How a three-helix minibinder meets the MazG surface

Let's begin with the surface that the binder covers. The target is the putative catalytic core domain of a MazG NTP pyrophosphohydrolase, and the binder lies across its helices. Leucines, an alanine and a valine make greasy ground there, acidic side chains line it, and tyrosines stand at one end. The binder is an 82-residue minibinder that answers mainly with its second and third helices. Nothing here has been measured at the bench: every structure and every effect on binding is computed.

The target reads: MIGKELLEFIERENKRLNEHFHKDDSKKEVALLRLAKLTEEVGEVSDELLKSFYYARKHKLEKGNNLDIEIADVIIVTLLLAKNMNVDIDKALREKIKNIEAREY

The starting design reads: DEALDILNAIIDDLETAIKEHPGNKILRAYAEGMLVLERAVRSVYLEIRPTMSKSASKRLVAILKRSYKRAQRIVKLIIENN

A model of the two together, with the target as the first chain:
Amino acid sequence: MIGKELLEFIERENKRLNEHFHKDDSKKEVALLRLAKLTEEVGEVSDELLKSFYYARKHKLEKGNNLDIEIADVIIVTLLLAKNMNVDIDKALREKIKNIEAREY
Amino acid sequence: DEALDILNAIIDDLETAIKEHPGNKILRAYAEGMLVLERAVRSVYLEIRPTMSKSASKRLVAILKRSYKRAQRIVKLIIENN
């Protein structure tokens, strides 16, 4: 479901982050830090979305591309959290998609 | 406890914003969503705080400070445009 290239990037990046920033951090500490970072990135998505409605962040360096970057950040941080917690995200997505497709509205 | 102080400040400010602007649907939607997330961060933090390293605590504080500034700015933006 998720592409192999993305999963390989997440594995490499998780290793890099752990070696440079989390060398002495427990699994729970990394989970908390990534949860807090996810919350920050959701705020950045909110900011970019509302800016597109209200023109509030006109001093941002890039226009027209910031929402896509911030959404990608949410996805990447979420996958890093999943990797830290040993979640099989591909299996979870396949199961969730089946459940959603079976819904009747 | 600097991390907890910031977390409580974020949560209190979001709750206050909803209470003071009860007819603002966009503010309520933003603030209620963020409250779910920030309360989750607080709960996990309180669970692991007794064994948390000083280094991890400092990094958490840095993240929370950025989140607080952003939340304050977004709340102001919504109020000014609604």
């Amino acid at each position: 479901m998720i592409g192999k290239e993305l999963l390989e990037f997440i594995e490499r990046e998780n290793k890099r982050l752990n070696e440079h920033f989390h060398k002495d951090d427990s699994k729970k500490e990394v989970a908390l830090l990534r949860l807090a970072k996810l919350t920050e990135e959701v705020g950045e998505v909110s900011d970019e979305l509302l800016k597109s409605f209200y023109y509030a962040r006109k001093h941002k360096l890039e226009k027209g591309n910031n929402l896509d970057i911030e959404i990608a950040d949410v996805i990447i941080v979420t996958l890093l959290l999943a990797k830290n917690m040993n979640v099989d995200i591909d299996k979870a997505l396949r199961e969730k998609i089946k459940n959603i497709e079976a819904r009747e509205y | 406890d600097e991390a907890l102080d910031i977390l409580n400040a974020i949560i209190d400010d979001l709750e206050t914003a909803i209470k003071e602007h009860p007819g603002n649907k966009i503010l309520r939607a933003y603030a209620e969503g963020m409250l779910v997330l920030e309360r989750a961060v607080r709960s996990v933090y309180l669970e692991i705080r007794p064994t948390m390293s000083k280094s991890a605590s400092k990094r958490l504080v840095a993240i929370l400070k950025r989140s607080y500034k952003r939340a304050q700015r977004i709340v102001k933006l919504i109020i000014e445009n609604n």

In the model, helix 2 of the binder sets L37, V41, V44, Y45 and I48 along the target's V42, L35, A36 and L32. Helix 3 brings arginines to target acids: R59 to D25, R66 to E40, R70 to E44 and D47, R73 to D47. Near the end of that helix, L77 and N81 rest against the target's Y54. This is our first parent sequence, and each design changes the parent of its moment.

The first design carries one mutation, R73->I, in helix 3. The variant looks like a worse binder than the parent sequence, by prediction, so the parent stays. R73 forms a salt bridge with the target's D47. Isoleucine has no charge to offer that aspartate, which probably explains the loss, though the model gives no trustworthy placement for the new side chain.

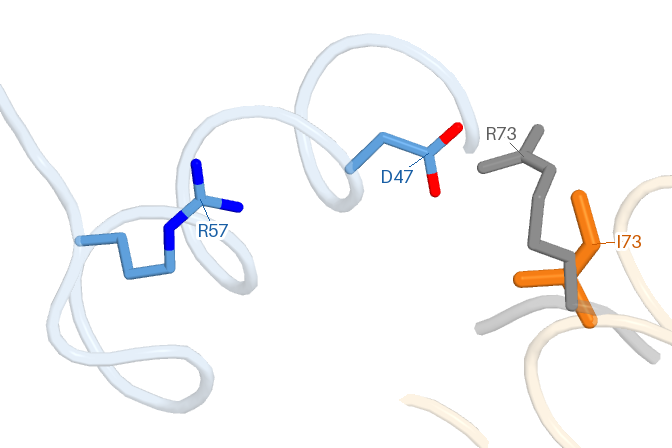
Close-up of R73->I, with the old side chain in gray, the new one in orange, and the target's D47 and R57 in blue. Only one of the repeated predictions is pictured each time, with dashes for its possible hydrogen bonds; the text follows the consensus of the predictions, so the two can differ.

Next comes M52->Y + S53->K + R59->Y + N81->D. Carrying these four, the binder is predicted to bind far worse than the parent sequence, which we keep. In the parent, loop residue M52 covers the target's E29 and L32, and the backbone of S53 hydrogen-bonds to E29. In helix 3, R59 pairs with D25, bonds to the backbone of F21 and rests on L33, while N81 touches Y54. The new interface can't be placed with confidence. Tyrosine at 59 gives up the positive charge facing D25, a plausible part of the trouble, but the four aren't separated.

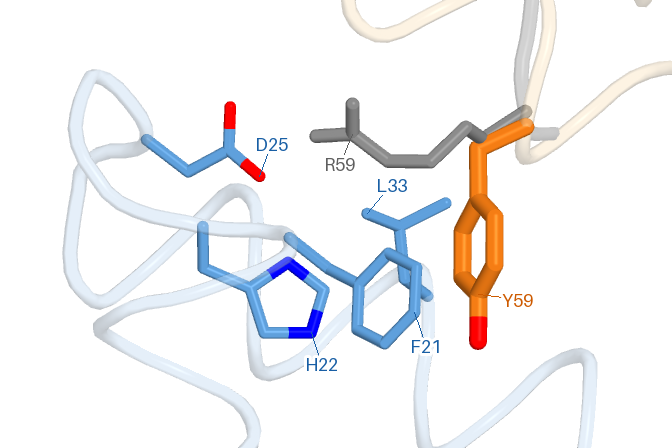
Close-up of R59->Y laid onto the earlier design's pose, with the target's F21, H22, D25 and L33.

Now helix 2, with L37->Q. The binder is altered by this mutation, and its predicted grip on the target is thereby loosened. The parent stays. L37 sits against the target's T39 and V42. Glutamine is similar in length but polar, so it is probably a poorer partner for V42. Its pose is uncertain.

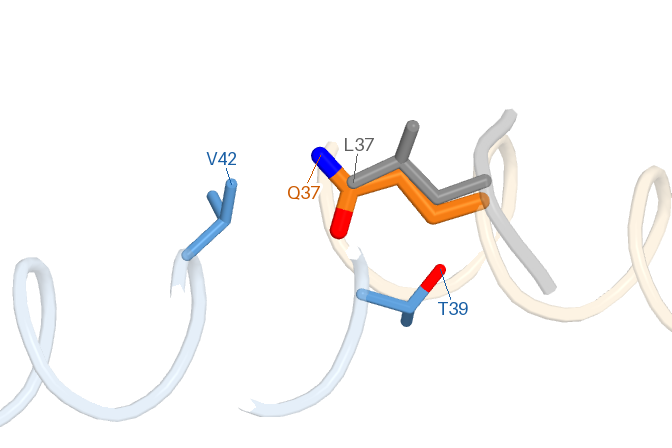
Close-up of L37->Q beside the target's T39 and V42.

Back in helix 3, we try R59->K. The predicted annotation is affinity-enhancing, and this design becomes the parent sequence. K59 keeps the salt bridge with the target's D25, the bond to the backbone of F21 and the contact with L33, and it now also lies against the side of F21. Keeping the positive charge presumably matters. Elsewhere, the binder's M34 gains contact with G43.

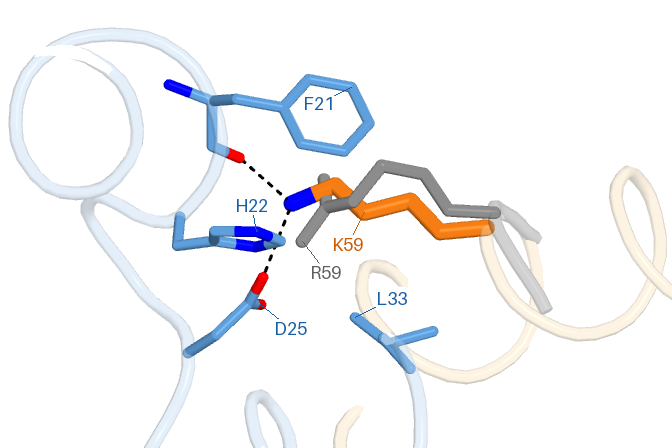
Close-up of R59->K, with the target's F21, H22, D25 and L33.

On the same helix, the next mutation is I74->L. This variant looks like a better binder than the parent sequence, again by prediction, and is carried forward. I74 touches only the target's D47, while L74 reaches S46 as well. The two side chains are equally greasy, so the gain probably comes from shape.

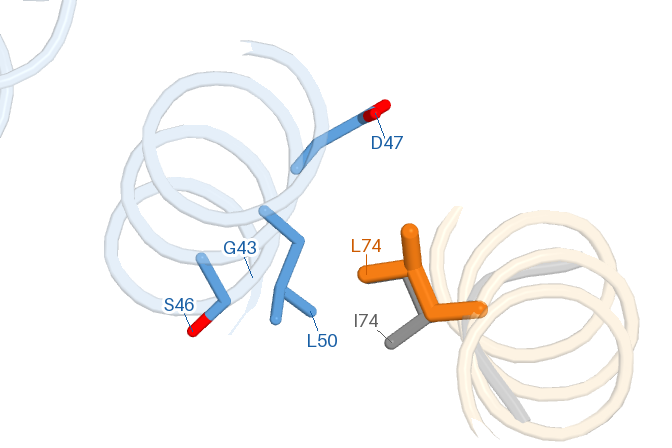
Close-up of I74->L, with the target's G43, S46, D47 and L50.

In helix 2, we take Y45->V. Carrying it, the binder is expected to bind worse than the parent sequence, which remains in place. Both side chains touch the target's L32, but valine is much smaller and probably covers less of it. Nearby, V44 loses its contact with L35. The backbone of S53 gains a hydrogen bond to E29, evidently not enough to compensate.

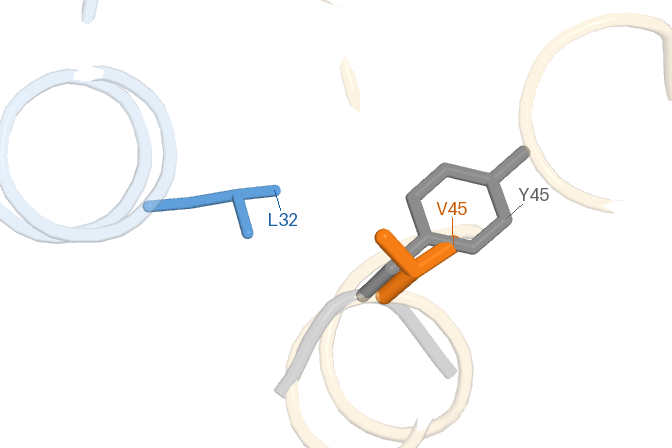
Close-up of Y45->V against the target's L32.

L37->Q now returns, this time on the improved parent. The binder is altered by it once more, and its predicted grip is greatly loosened, so the parent is kept. Here the model does place Q37, still against the target's T39 and V42. The contact survives but its character changes, and a polar group against V42 is again the likely weakness. Around it, M34 leaves G43, E38 leaves T39 and R70 no longer packs against E44. New contacts from N24 and L27 to Y54, and from Y30 to L49, don't rescue the design.

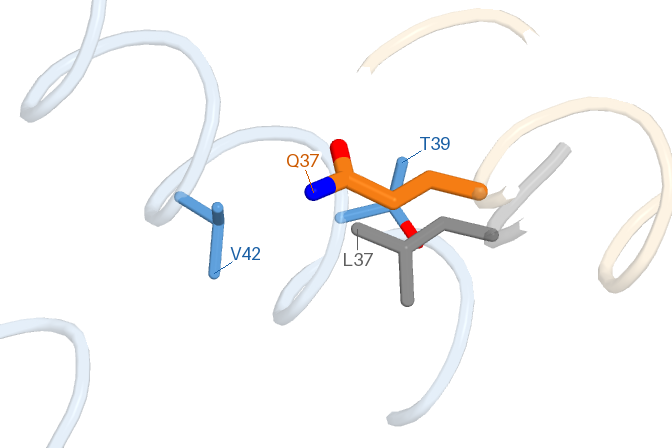
Close-up of L37->Q on the later parent, with the target's T39 and V42.

Four helix 3 mutations come together next: A56->W + I63->V + R73->E + I78->F. The predicted annotation is strongly affinity-reducing, and the parent stays. Before the change, A56 sits on the target's E29, I63 on A36 and E40, and I78 on L50, while R73 pairs with D47. None of the replacements has a reliable pose. Glutamate at 73 would put a negative charge where D47 already has one, a likely contributor, but the blame can't be divided.

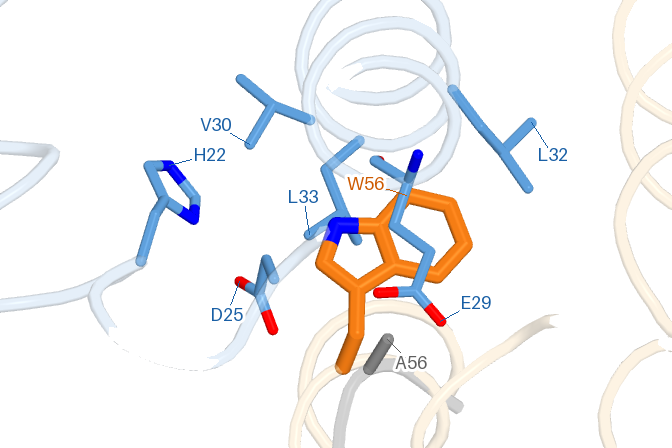
Close-up of A56->W laid onto the earlier design's pose, with the target's H22, D25, E29, V30, L32 and L33.

Another group spans both helices: Y45->M + I48->H + R66->V + L77->F. The variant looks like a far worse binder than the parent sequence in the predictions, and it is dropped. M45 still meets the target's L32, but H48 keeps only K28, where I48 also covers E29 and L32. V66 touches E40 without the salt bridge that R66 makes, and F77 keeps Y54 but loses Y55. Losing the charge pair at 66 probably hurts, though no single mutation is isolated.

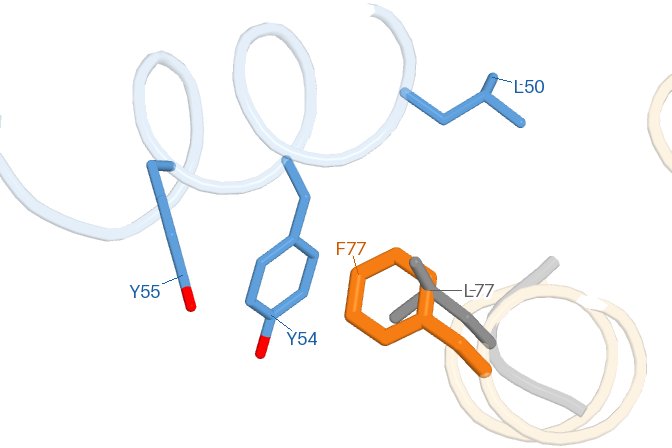
Close-up of L77->F, with the target's L50, Y54 and Y55.

Position 37 comes up again with L37->P. Carrying it, the binder is predicted to bind about as well as the parent sequence, and the parent is kept. P37 holds the target's T39 but loses V42, and V44 loses L35. Proline is nonpolar, as leucine is, which may be why it is tolerated. Still, proline often disturbs helices, and the contacts alone don't explain why so little changes.

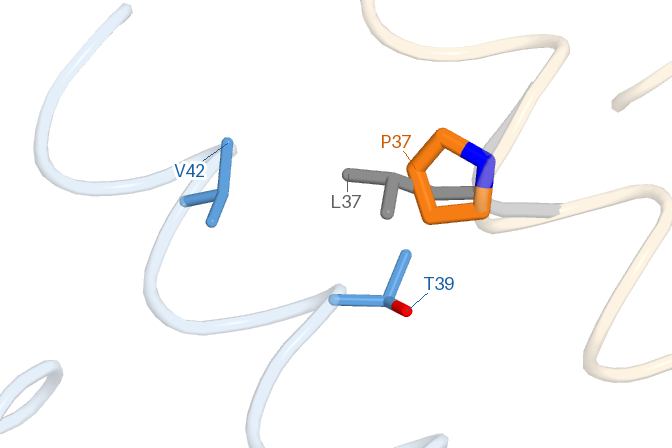
Close-up of L37->P, with the target's T39 and V42.

Near the end of helix 3, the mutation is N81->W. The binder is altered by it, and its predicted grip is loosened, so the parent stays. N81 rests on the target's Y54. W81 makes only slight contact with L50, Y54 and R57. An aromatic ring could suit Y54 in principle, but this one is perhaps too bulky to settle here.

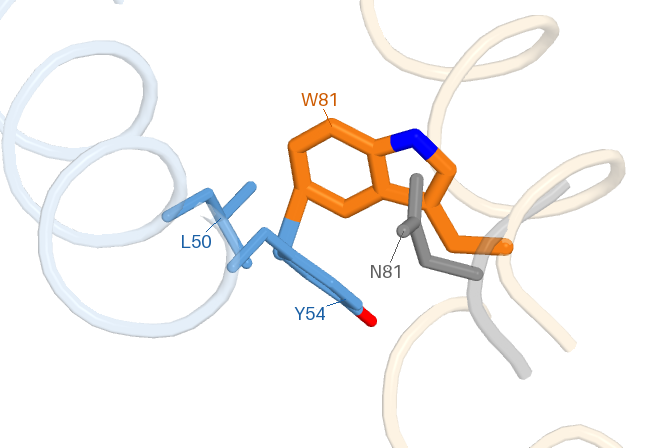
Close-up of N81->W, with the target's L50 and Y54.

Then four at once: Y30->D + E38->F + R70->I + N81->H. The predicted annotation is affinity-enhancing, and this design is the new parent sequence. In helix 2, D30 hydrogen-bonds to the target's S46, which Y30 only packs against, and F38 covers T39 as E38 did. In helix 3, I70 gives up salt bridges to E44 and D47 but lies along E40, G43 and E44, while H81 stays on Y54. N24 and L27 gain contacts at Y54, and L27 also reaches L50. Against that, I63 loses E40 and L74 loses both S46 and D47. The polar match between D30 and S46 may help, but the credit belongs to the group.

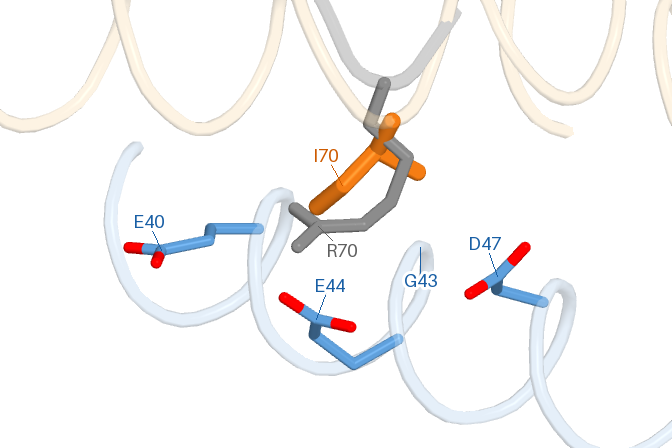
Close-up of R70->I, with the target's E40, G43, E44 and D47.

At the start of helix 3, we test A56->V. This variant looks like neither a better nor a worse binder than the parent sequence, as predicted, and the parent stays. A56 touches the target's E29, and the larger V56 adds D25 and L33. Meanwhile M52 loses L32, which may offset the gain.

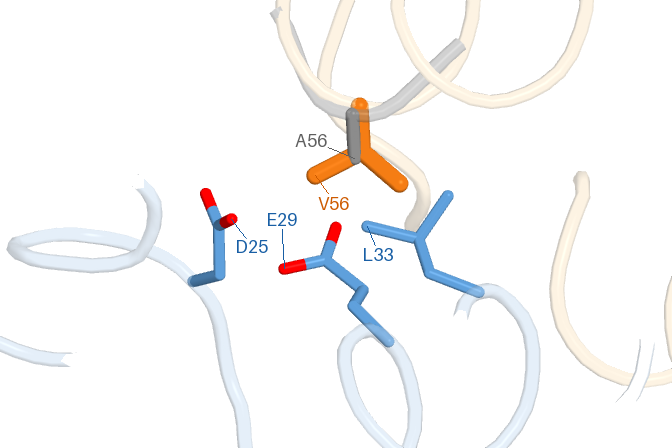
Close-up of A56->V, with the target's D25, E29 and L33.

At the start of helix 2, the mutation is I26->M. Carrying it, the binder is predicted to bind much like the parent sequence, which we keep. I26 lies at the fringe, with only a faint contact to the target's Y54. The longer M26 reaches F53 and Y54, yet these extra contacts bring no predicted benefit.

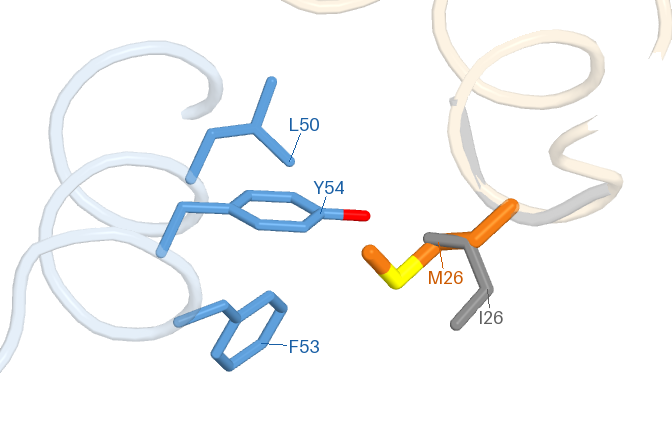
Close-up of I26->M, with the target's L50, F53 and Y54.

Next is V41->M + Y45->F + I48->Y + H81->S. The binder is altered by all four, and its predicted grip is greatly loosened. The parent holds. M41 keeps the target's L35, A36 and T39, and F45 keeps L32. Y48, however, retains only K28, losing E29 and L32, and S81 has no steady contact where H81 met Y54. Serine is probably too small to fill that place. M52 also leaves E29, and E80 loses its hydrogen bond to Y55. Again, the mutations aren't separated.

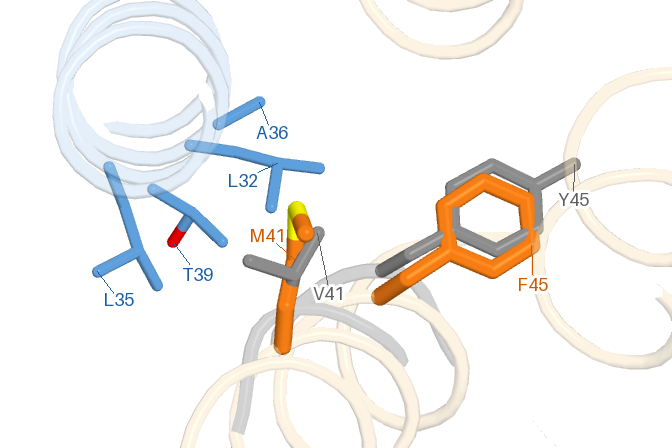
Close-up of V41->M and Y45->F, with the target's L32, L35, A36 and T39.

A single mutation follows in helix 3, L77->I. The predicted annotation is affinity-neutral, and the parent stays. Both side chains sit on the target's L50 and Y55, and the two are alike in size and greasiness, which fits the result. H81 gains a hydrogen bond to Y55 without visible profit.

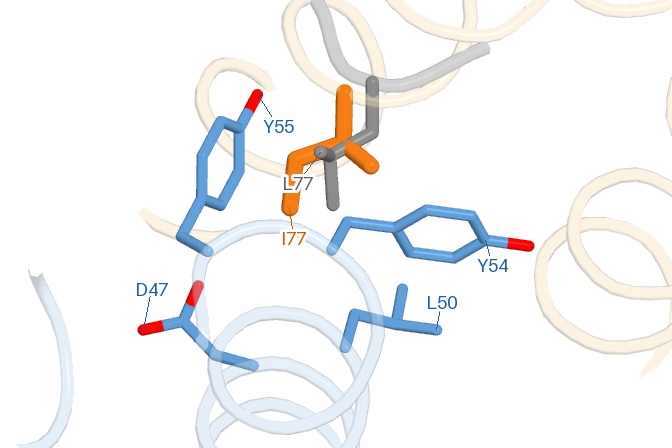
Close-up of L77->I, with the target's D47, L50, Y54 and Y55.

The next design combines N24->L + V44->L + I63->E + R73->H. It looks like a far worse binder than the parent sequence, by prediction, and isn't carried forward. L24 loses the hydrogen bond to the target's Y54, and L44 keeps L32 but not L35. E63 sits close to E40, and H73 holds a hydrogen bond to D47 in place of R73's salt bridges with E44 and D47. Like charges at 63 and E40 probably repel, but the four share the blame.

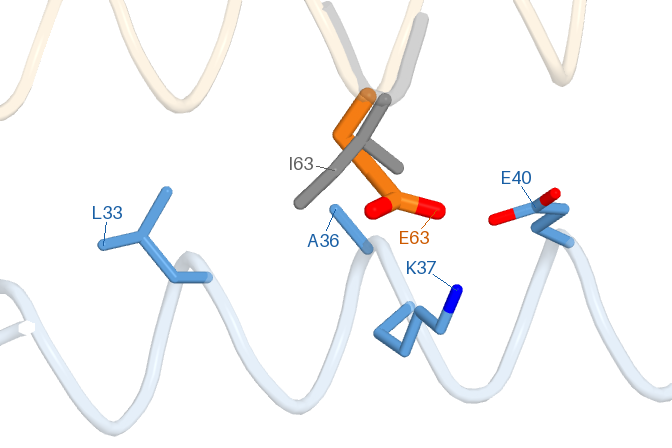
Close-up of I63->E, with the target's L33, A36, K37 and E40.

That was the last design. The overall best is therefore the parent that came out of the Y30->D group, which also carries R59->K and I74->L. It is predicted to bind far better than the starting design.

The final sequence reads: DEALDILNAIIDDLETAIKEHPGNKILRADAEGMLVLFRAVRSVYLEIRPTMSKSASKKLVAILKRSYKIAQRLVKLIIEHN

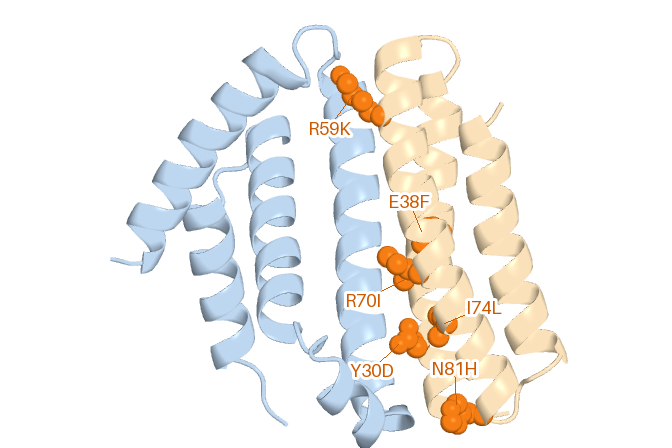
The whole final complex, with the target in pale blue, the binder in pale orange, and the side chains that differ from the start as orange spheres.

So what does this target want from a binder? The predictions favor a greasy stripe on helix 2, facing the target's L32, L35, A36 and V42. Position 37 should stay nonpolar: glutamine loses twice, while proline is tolerated. Position 45 wants more bulk than valine. I48 and V44 look worth keeping, though their replacements were only tried in groups.

On helix 3, the predictions favor positive charge opposite the target's acids. Lysine serves position 59 best, facing D25. Arginine belongs at 73, facing D47 and E44, where isoleucine alone already costs binding. R66 opposite E40 looks useful too, with less certainty. Yet not every arginine is needed, since isoleucine at 70 belongs to a favored group.

Around Y54 and Y55, leucine or isoleucine suits position 77, and histidine at 81 is part of the best design, whereas tryptophan there is unfavorable. Positions 26 and 56 tolerate modest changes, with little to gain. What to avoid is a polar side chain against V42, a lost positive charge beside D47 and, more tentatively, a negative charge near E40.